Interviewer: What is the target?

Designer: It is a bacterial protein of the Ead/Ea22-like family, paired here with a helical minibinder of 94 residues.

Interviewer: The target's sequence is: MSTQSNDLLTDEELLAIKMRSEQATPQPWKAYVEGRDFLGGDSFIQTGGEDIYLTPGASVADHDFIAHARQDIPRLIAEVERLRKML

The binder starts as: SELEAKEQRLIENYERTENAIPIVGIKYVDASKIFTEAIEEAVKAGDKKAEKKYRDLLAQADDHFPKSVELYKNKLERIKKMIEAVRAEIAAAQ

Modelled complex:
Amino acid sequence: MSTQSNDLLTDEELLAIKMRSEQATPQPWKAYVEGRDFLGGDSFIQTGGEDIYLTPGASVADHDFIAHARQDIPRLIAEVERLRKML
Amino acid sequence: SELEAKEQRLIENYERTENAIPIVGIKYVDASKIFTEAIEEAVKAGDKKAEKKYRDLLAQADDHFPKSVELYKNKLERIKKMIEAVRAEIAAAQ
């Protein structure tokens, strides 16, 4: 039996997160930061498709978070789904 | 068309990526020169801490340079394949 409240992700919200994740450019995503990982040019996120370039204001942490989220979000969704089936 | 706009964007990205390769070379030559001169000055001054710092930075630049060139060459190949795929889609949509 699933539990729902204003403080918990609803099944509708979870499905929306899952759909956005599935529709994004294919994984894996990996941050390449100029000065850290390579010399010259702009930092970027390599994807399973076209590279993503963030604006100059984006930090190293922003690059790393966005890139890792592509792999992390599906894993978190799967874990939430698994745990909800155990209830 | 959306496909023709995607093709043009990919061509521009290819050119941007291709143009970055000589810039990587310039940055490496400049860094190598700066660190080598700093090492020479540190040795002359007997400053062992500064000497180690700049030798480590030079080694890092030497390591990063070939990796950067390979990164850009791999980007070019990936973009080239995406352009070929878009062109095939445009032809198929005729």
């Amino acid at each position: 039996m699933s539990t729902q409240s204003n403080d918990l992700l609803t099944d509708e919200e979870l499905l929306a997160i899952k759909m956005r994740s599935e529709q994004a450019t294919p994984q894996p995503w990996k941050a390449y930061v100029e000065g850290r990982d390579f010399l010259g040019g702009d930092s970027f996120i390599q994807t399973g498709g076209e590279d993503i370039y963030l604006t100059p204001g984006a930090s190293v942490a922003d690059h790393d978070f966005i890139a890792h989220a592509r792999q992390d979000i599906p894993r978190l969704i799967a874990e939430v789904e698994r745990l909800r089936k155990m209830l | 068309s959306e496909l023709e706009a995607k093709e043009q964007r990919l061509i521009e990205n290819y050119e941007r990526t291709e143009n970055a390769i000589p810039i990587v070379g310039i940055k490496y030559v400049d860094a190598s020169k700066i660190f080598t001169e700093a090492i020479e000055e540190a040795v002359k001054a007997g400053d062992k801490k500064a000497e180690k710092k700049y030798r480590d930075l030079l080694a890092q630049a030497d390591d990063h340079f070939p990796k950067s060139v390979e990164l850009y060459k791999n980007k070019l190949e990936r973009i080239k394949k995406m352009i070929e795929a878009v062109r095939a889609e445009i032809a198929a949509a005729q």

Where do they meet?

Designer: The target offers strands bearing Y32, F44 and Q46, a loop containing F38, L39 and G40, and an acidic stretch with E50 and D51 near Y53. All structures and binding effects here come from computation, not measurement.

Interviewer: The first trial is K75→D. On the binder's second helix, K75 lies against the target's F44, forms a salt bridge with D51 and hydrogen-bonds to Y53. Would you keep the mutation or drop it?

Designer: Drop it; predicted binding suffers greatly, and no reliable bound arrangement emerges. Aspartate probably falls short of the aromatic rings while facing the target's D51 with a like charge.

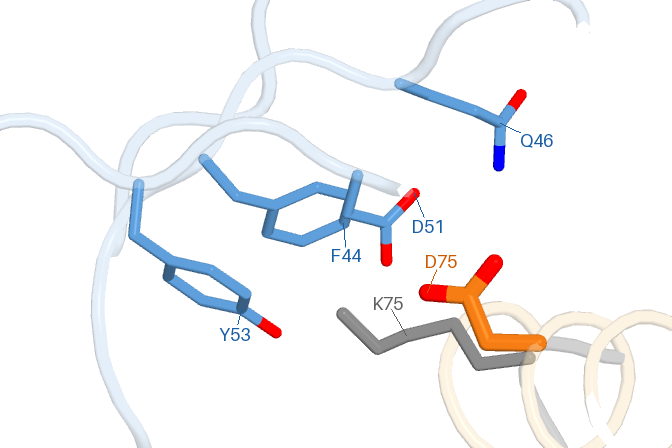
K75→D is overlaid on the earlier pose near target F44, Q46, D51 and Y53, with the old side chain gray, the new one orange and target residues blue. Here and below, any dashes link polar atoms that lie close in one sampled model; the text follows the consensus of the predictions, so the two can differ.

Interviewer: Next is R16→V + K27→R + Y72→A. Binder R16 grazes target Y53, K27 pairs with target E34 and touches G40, and Y72 meets target F38 and hydrogen-bonds to G40's backbone. Is this deleterious?

Designer: Yes, it is predicted to be deleterious relative to the start. The binder's placement becomes uncertain. Losing tyrosine's ring and hydroxyl could loosen its hold on the loop, but the mutations aren't separated here.

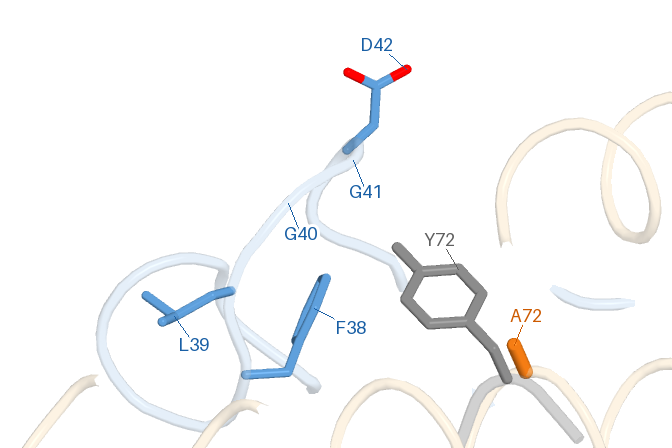
Y72→A is shown with target F38, L39, G40, G41 and D42.

Interviewer: On the binder's first helix, N13 only brushes target E50. Does N13→D bind more tightly or more loosely than the start?

Designer: More tightly, by prediction, making it the best design so far. D13 rests against target Y53 and hydrogen-bonds to it, which apparently outweighs the like charge of target D51 nearby. Binder Y72 also settles against target G40, while binder R78 loses its hydrogen bonds to the target backbone at T47 and G49.

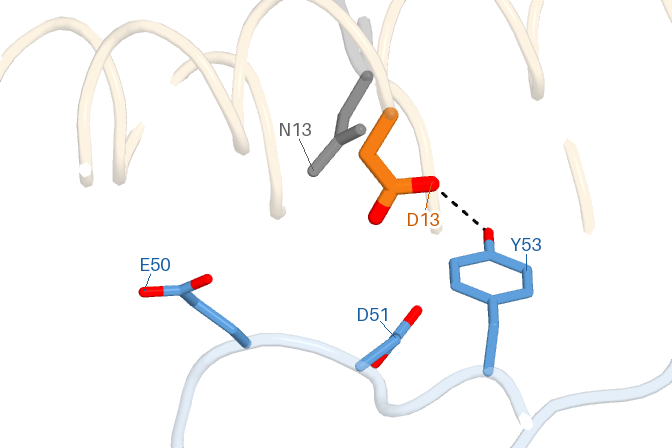
N13→D is shown with target E50, D51 and Y53.

Interviewer: With D13 carried forward, binder K75 still engages target F44, D51 and Y53. What's the effect of K75→N?

Designer: Negative, and strongly so in the prediction, which yields no dependable complex. Asparagine is neutral, so repulsion alone can't explain the results here; lysine's reach and positive charge probably matter.

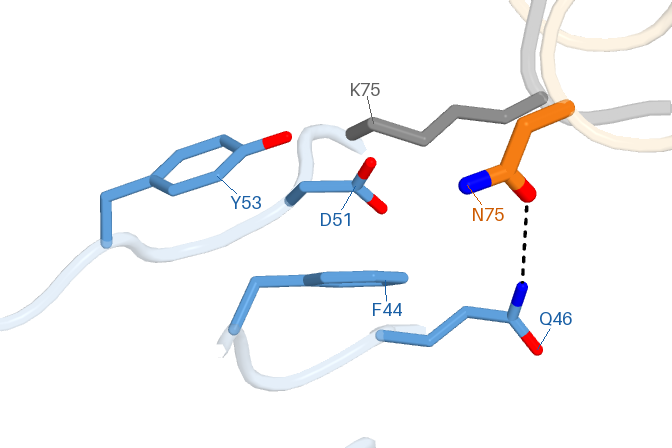
K75→N is shown with target F44, Q46, D51 and Y53.

Interviewer: D13→T replaces the aspartate that bonds to target Y53. Keep it or drop it?

Designer: Drop it; computed binding suffers. Threonine makes no lasting contact with the target. Binder R78 regains its backbone bonds, but binder R16 loses a salt bridge to target D42 and contact with Y53, and binder Y72 no longer nestles against G40. Aspartate may help position these other residues.

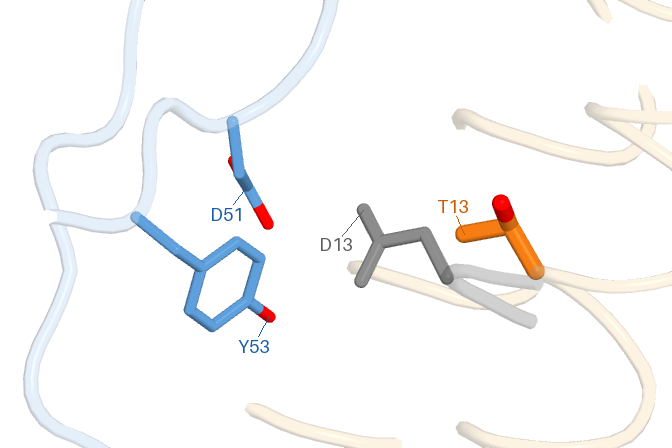
D13→T is shown with target D51 and Y53.

Interviewer: Consider D13→R + R16→W + K75→R. All three original residues touch target Y53, with R16 also pairing with target D42, and K75 meeting F44 and D51. Is this deleterious?

Designer: Yes, severely, according to the prediction, and the binder finds no clear seat. Arginine preserves the charge at position 75, but three bulkier side chains may crowd Y53. None can be blamed individually.

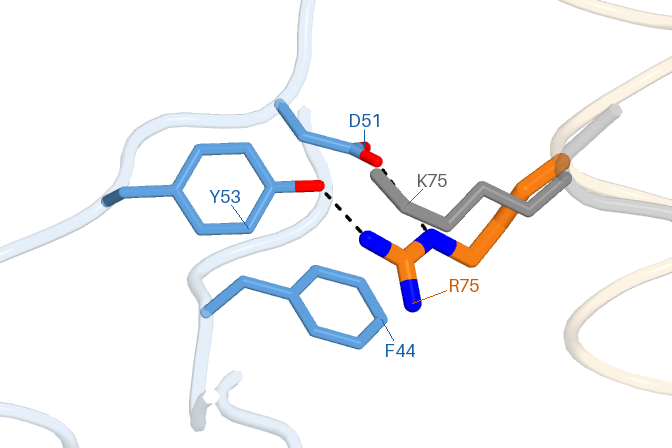
K75→R is shown with target F44, D51 and Y53.

Interviewer: In D13→Q + R55→K + M82→K, the binder's D13 bonds to target Y53, R55 has no regular partner, and M82 lies against target G49 and E50. Is binding tighter or looser than in the best design so far?

Designer: Much looser is the prediction, with no trustworthy placement to inspect. Losing both the aspartate's bond and methionine's nonpolar surface might be responsible.

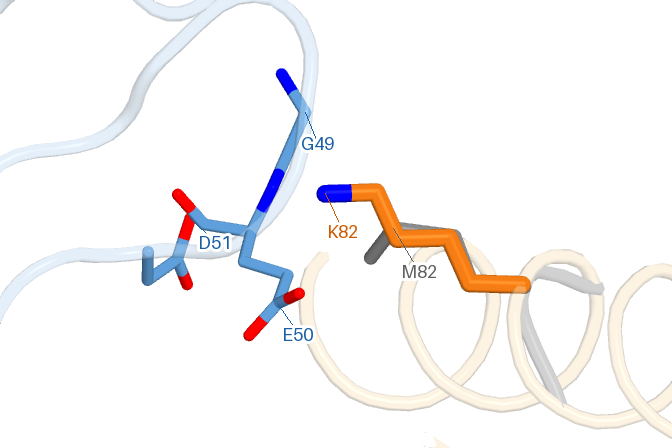
M82→K is overlaid on the earlier pose near target G49, E50 and D51.

Interviewer: Binder K27 forms a salt bridge with target E34. What's the effect of K27→R alone?

Designer: Neutral, as modelled, so lysine stays. Arginine makes the same bridge, suggesting either positive side chain serves. That points toward R16→V or Y72→A as the trouble in their earlier combination, though that design lacks D13.

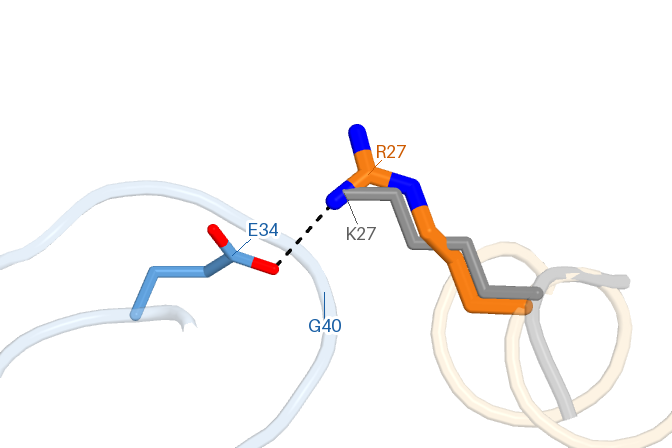
K27→R is shown with target E34 and G40.

Interviewer: Binder K6 and L10 both lean on target E50, and K27 pairs with E34. Would you keep K6→H + L10→F + K27→F?

Designer: Drop it; expected binding suffers badly, and no convincing complex forms. Swapping two lysines for rings likely weakens attraction to this acidic surface, and the added bulk may fit poorly beside E50.

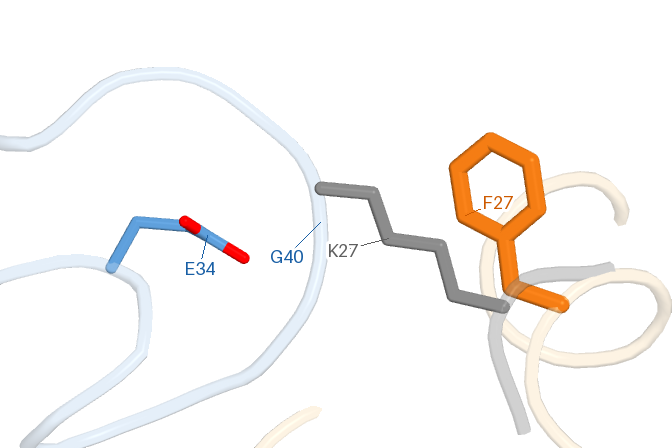
K27→F is shown with target E34 and G40.

Interviewer: Is D13→Q on its own deleterious? The aspartate sits against target Y53, close to D51.

Designer: Yes, predicted binding weakens. Glutamine hydrogen-bonds to target E50 instead of Y53. As with threonine, binder R78 recovers its backbone bonds while binder R16 and Y72 lose contacts. Asparagine, threonine and glutamine all lack aspartate's bond to Y53, which may explain its advantage.

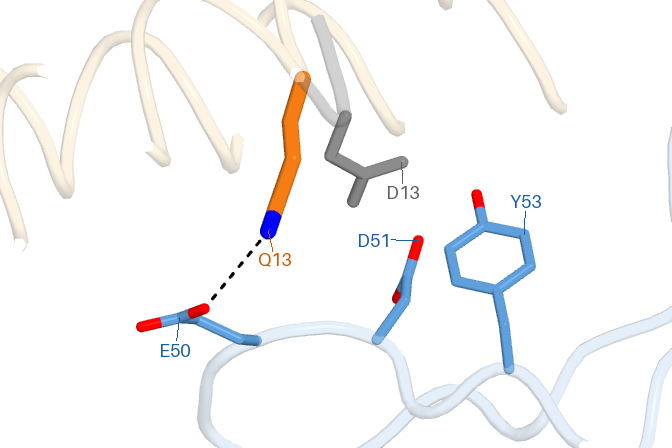
D13→Q is shown with target E50, D51 and Y53.

Interviewer: Now take R9→F + R16→I + R78→M. These arginines pair with target E50, D42 and D51 respectively; R16 also touches Y53, and R78 touches Q46. Does the variant bind more tightly or more loosely?

Designer: Far more loosely, the prediction says, leaving its position unresolved. Hydrophobic side chains cannot replace those salt bridges, which is the likely cost, though each arginine's share is unknown.

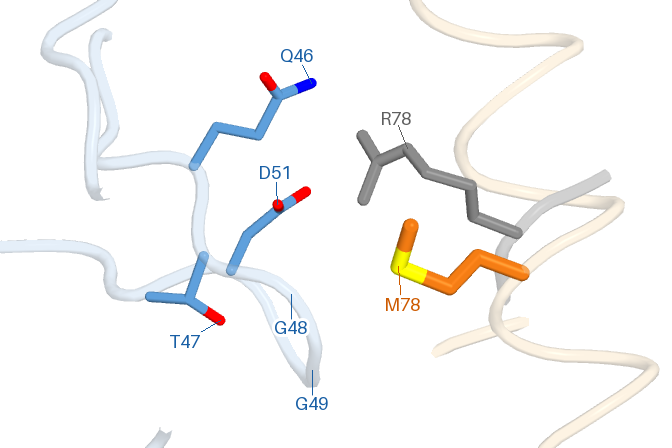
R78→M is shown with target Q46, T47, G48, G49 and D51.

Interviewer: Binder K6 touches target E50, R16 meets target D42 and Y53, and L71 sits among the target's Y32, F38 and F44. What's the effect of K6→R + R16→N + L71→A?

Designer: Negative, by a large computed margin, with no credible docking. Alanine probably leaves a gap among the aromatic rings, and asparagine cannot form a salt bridge, but the trial doesn't distinguish these effects.

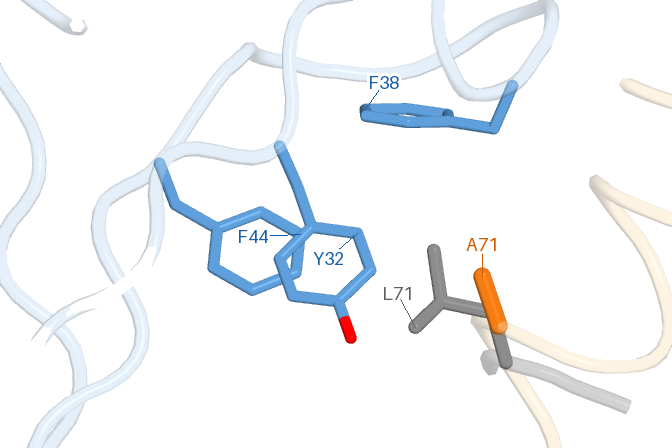
L71→A is shown with target Y32, F38 and F44.

Interviewer: The binder's E18 has no consistent contact with the target. Keep E18→Q or drop it?

Designer: Either way; predicted binding hardly shifts, and E18 stays. Glutamine doesn't engage the target either, so this charge seems to matter little.

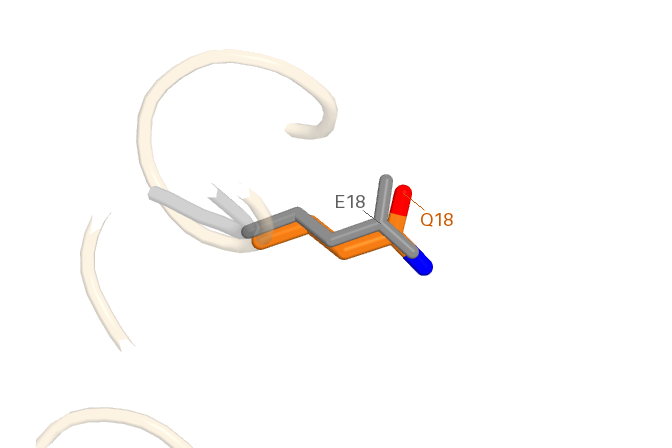
E18→Q is shown with no target residue close enough to draw.

Interviewer: On the binder's second helix, H64 rests against target L39. Is H64→M deleterious?

Designer: No; it is predicted to be advantageous, and joins D13 in the best design so far. Methionine lies along the target loop from G35 through L39, although binder V24 loses contact with G40. A flexible, nonpolar chain probably follows the loop's contour better than a rigid, polar ring.

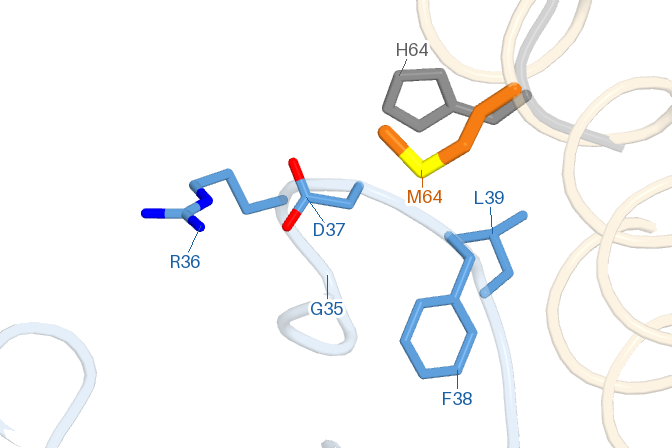
H64→M is shown with target G35, R36, D37, F38 and L39.

Interviewer: From that design, L71→Q replaces the leucine touching target Y32, F38 and F44. Tighter or looser?

Designer: Far looser, as computed. Glutamine retains only Y32, and binder Y72 loses its close fit against target G40. With L71 changed alone, this suggests that the aromatic patch needs a hydrophobic partner.

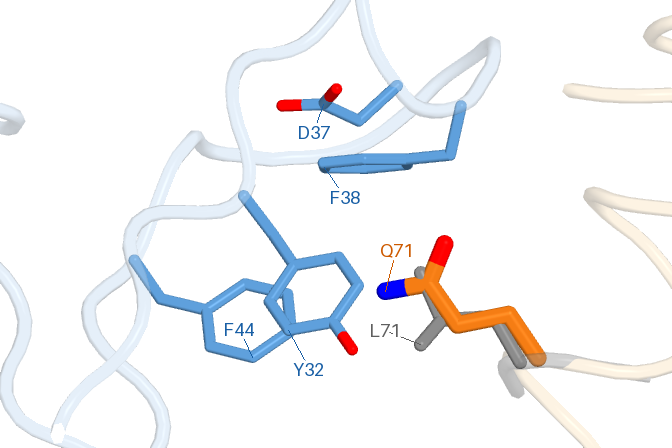
L71→Q is shown with target Y32, D37, F38 and F44.

Interviewer: S32→T + F35→Y + E40→K changes three residues on the binder's first helix, none in sustained contact with the target. What's the effect?

Designer: Positive, in the prediction, so all three are carried forward. The new residues don't engage the target either, but the interface shifts. Binder A20 and I23 now touch target G40, and binder V24 moves from L39 to F38. The salt bridges from binder R16 to D42 and binder K27 to E34 disappear. The effect may be indirect; the contacts don't explain it or single out a mutation.

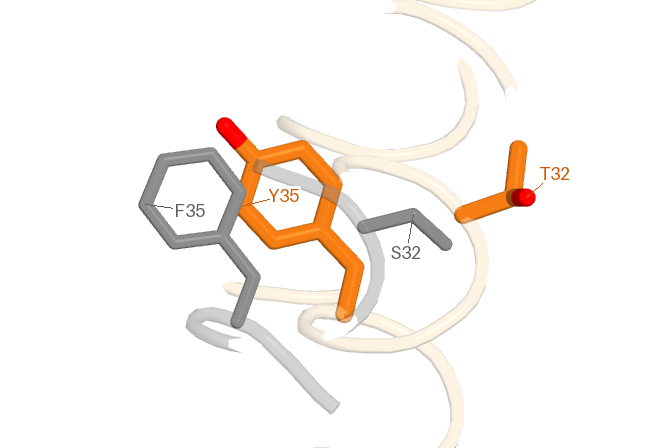
S32→T + F35→Y is shown with no target residue close enough to draw.

Interviewer: Which design comes out best overall?

Designer: The one carrying N13→D + S32→T + F35→Y + E40→K + H64→M. It is predicted to bind far better than the start, with a confidently modelled interface. Its sequence is: SELEAKEQRLIEDYERTENAIPIVGIKYVDATKIYTEAIKEAVKAGDKKAEKKYRDLLAQADDMFPKSVELYKNKLERIKKMIEAVRAEIAAAQ

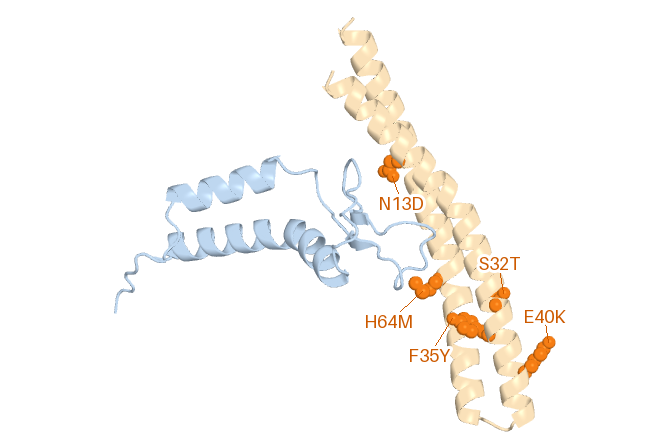
The final complex shows the target in pale blue and the binder in pale orange, with side chains that differ from the start as orange spheres.

Interviewer: So what does this target want from a binder?

Designer: The predictions most clearly favor a hydrophobic leucine at binder position 71, against target Y32 and F44, and a long, positive lysine at 75, reaching F44, D51 and Y53. They also favor aspartate at 13, bonding to target Y53, and flexible methionine at 64, which ends up against D37 and F38.

Support is less direct for binder R9 and R78 facing the target's acids, R16 beside Y53, Y72 on the loop around G40, and L10 and M82 near E50, because these change only in combinations.

The predictions argue against shortening K75 to an acidic or neutral residue, making position 71 polar, or replacing several positive interface residues with hydrophobic or aromatic ones at once.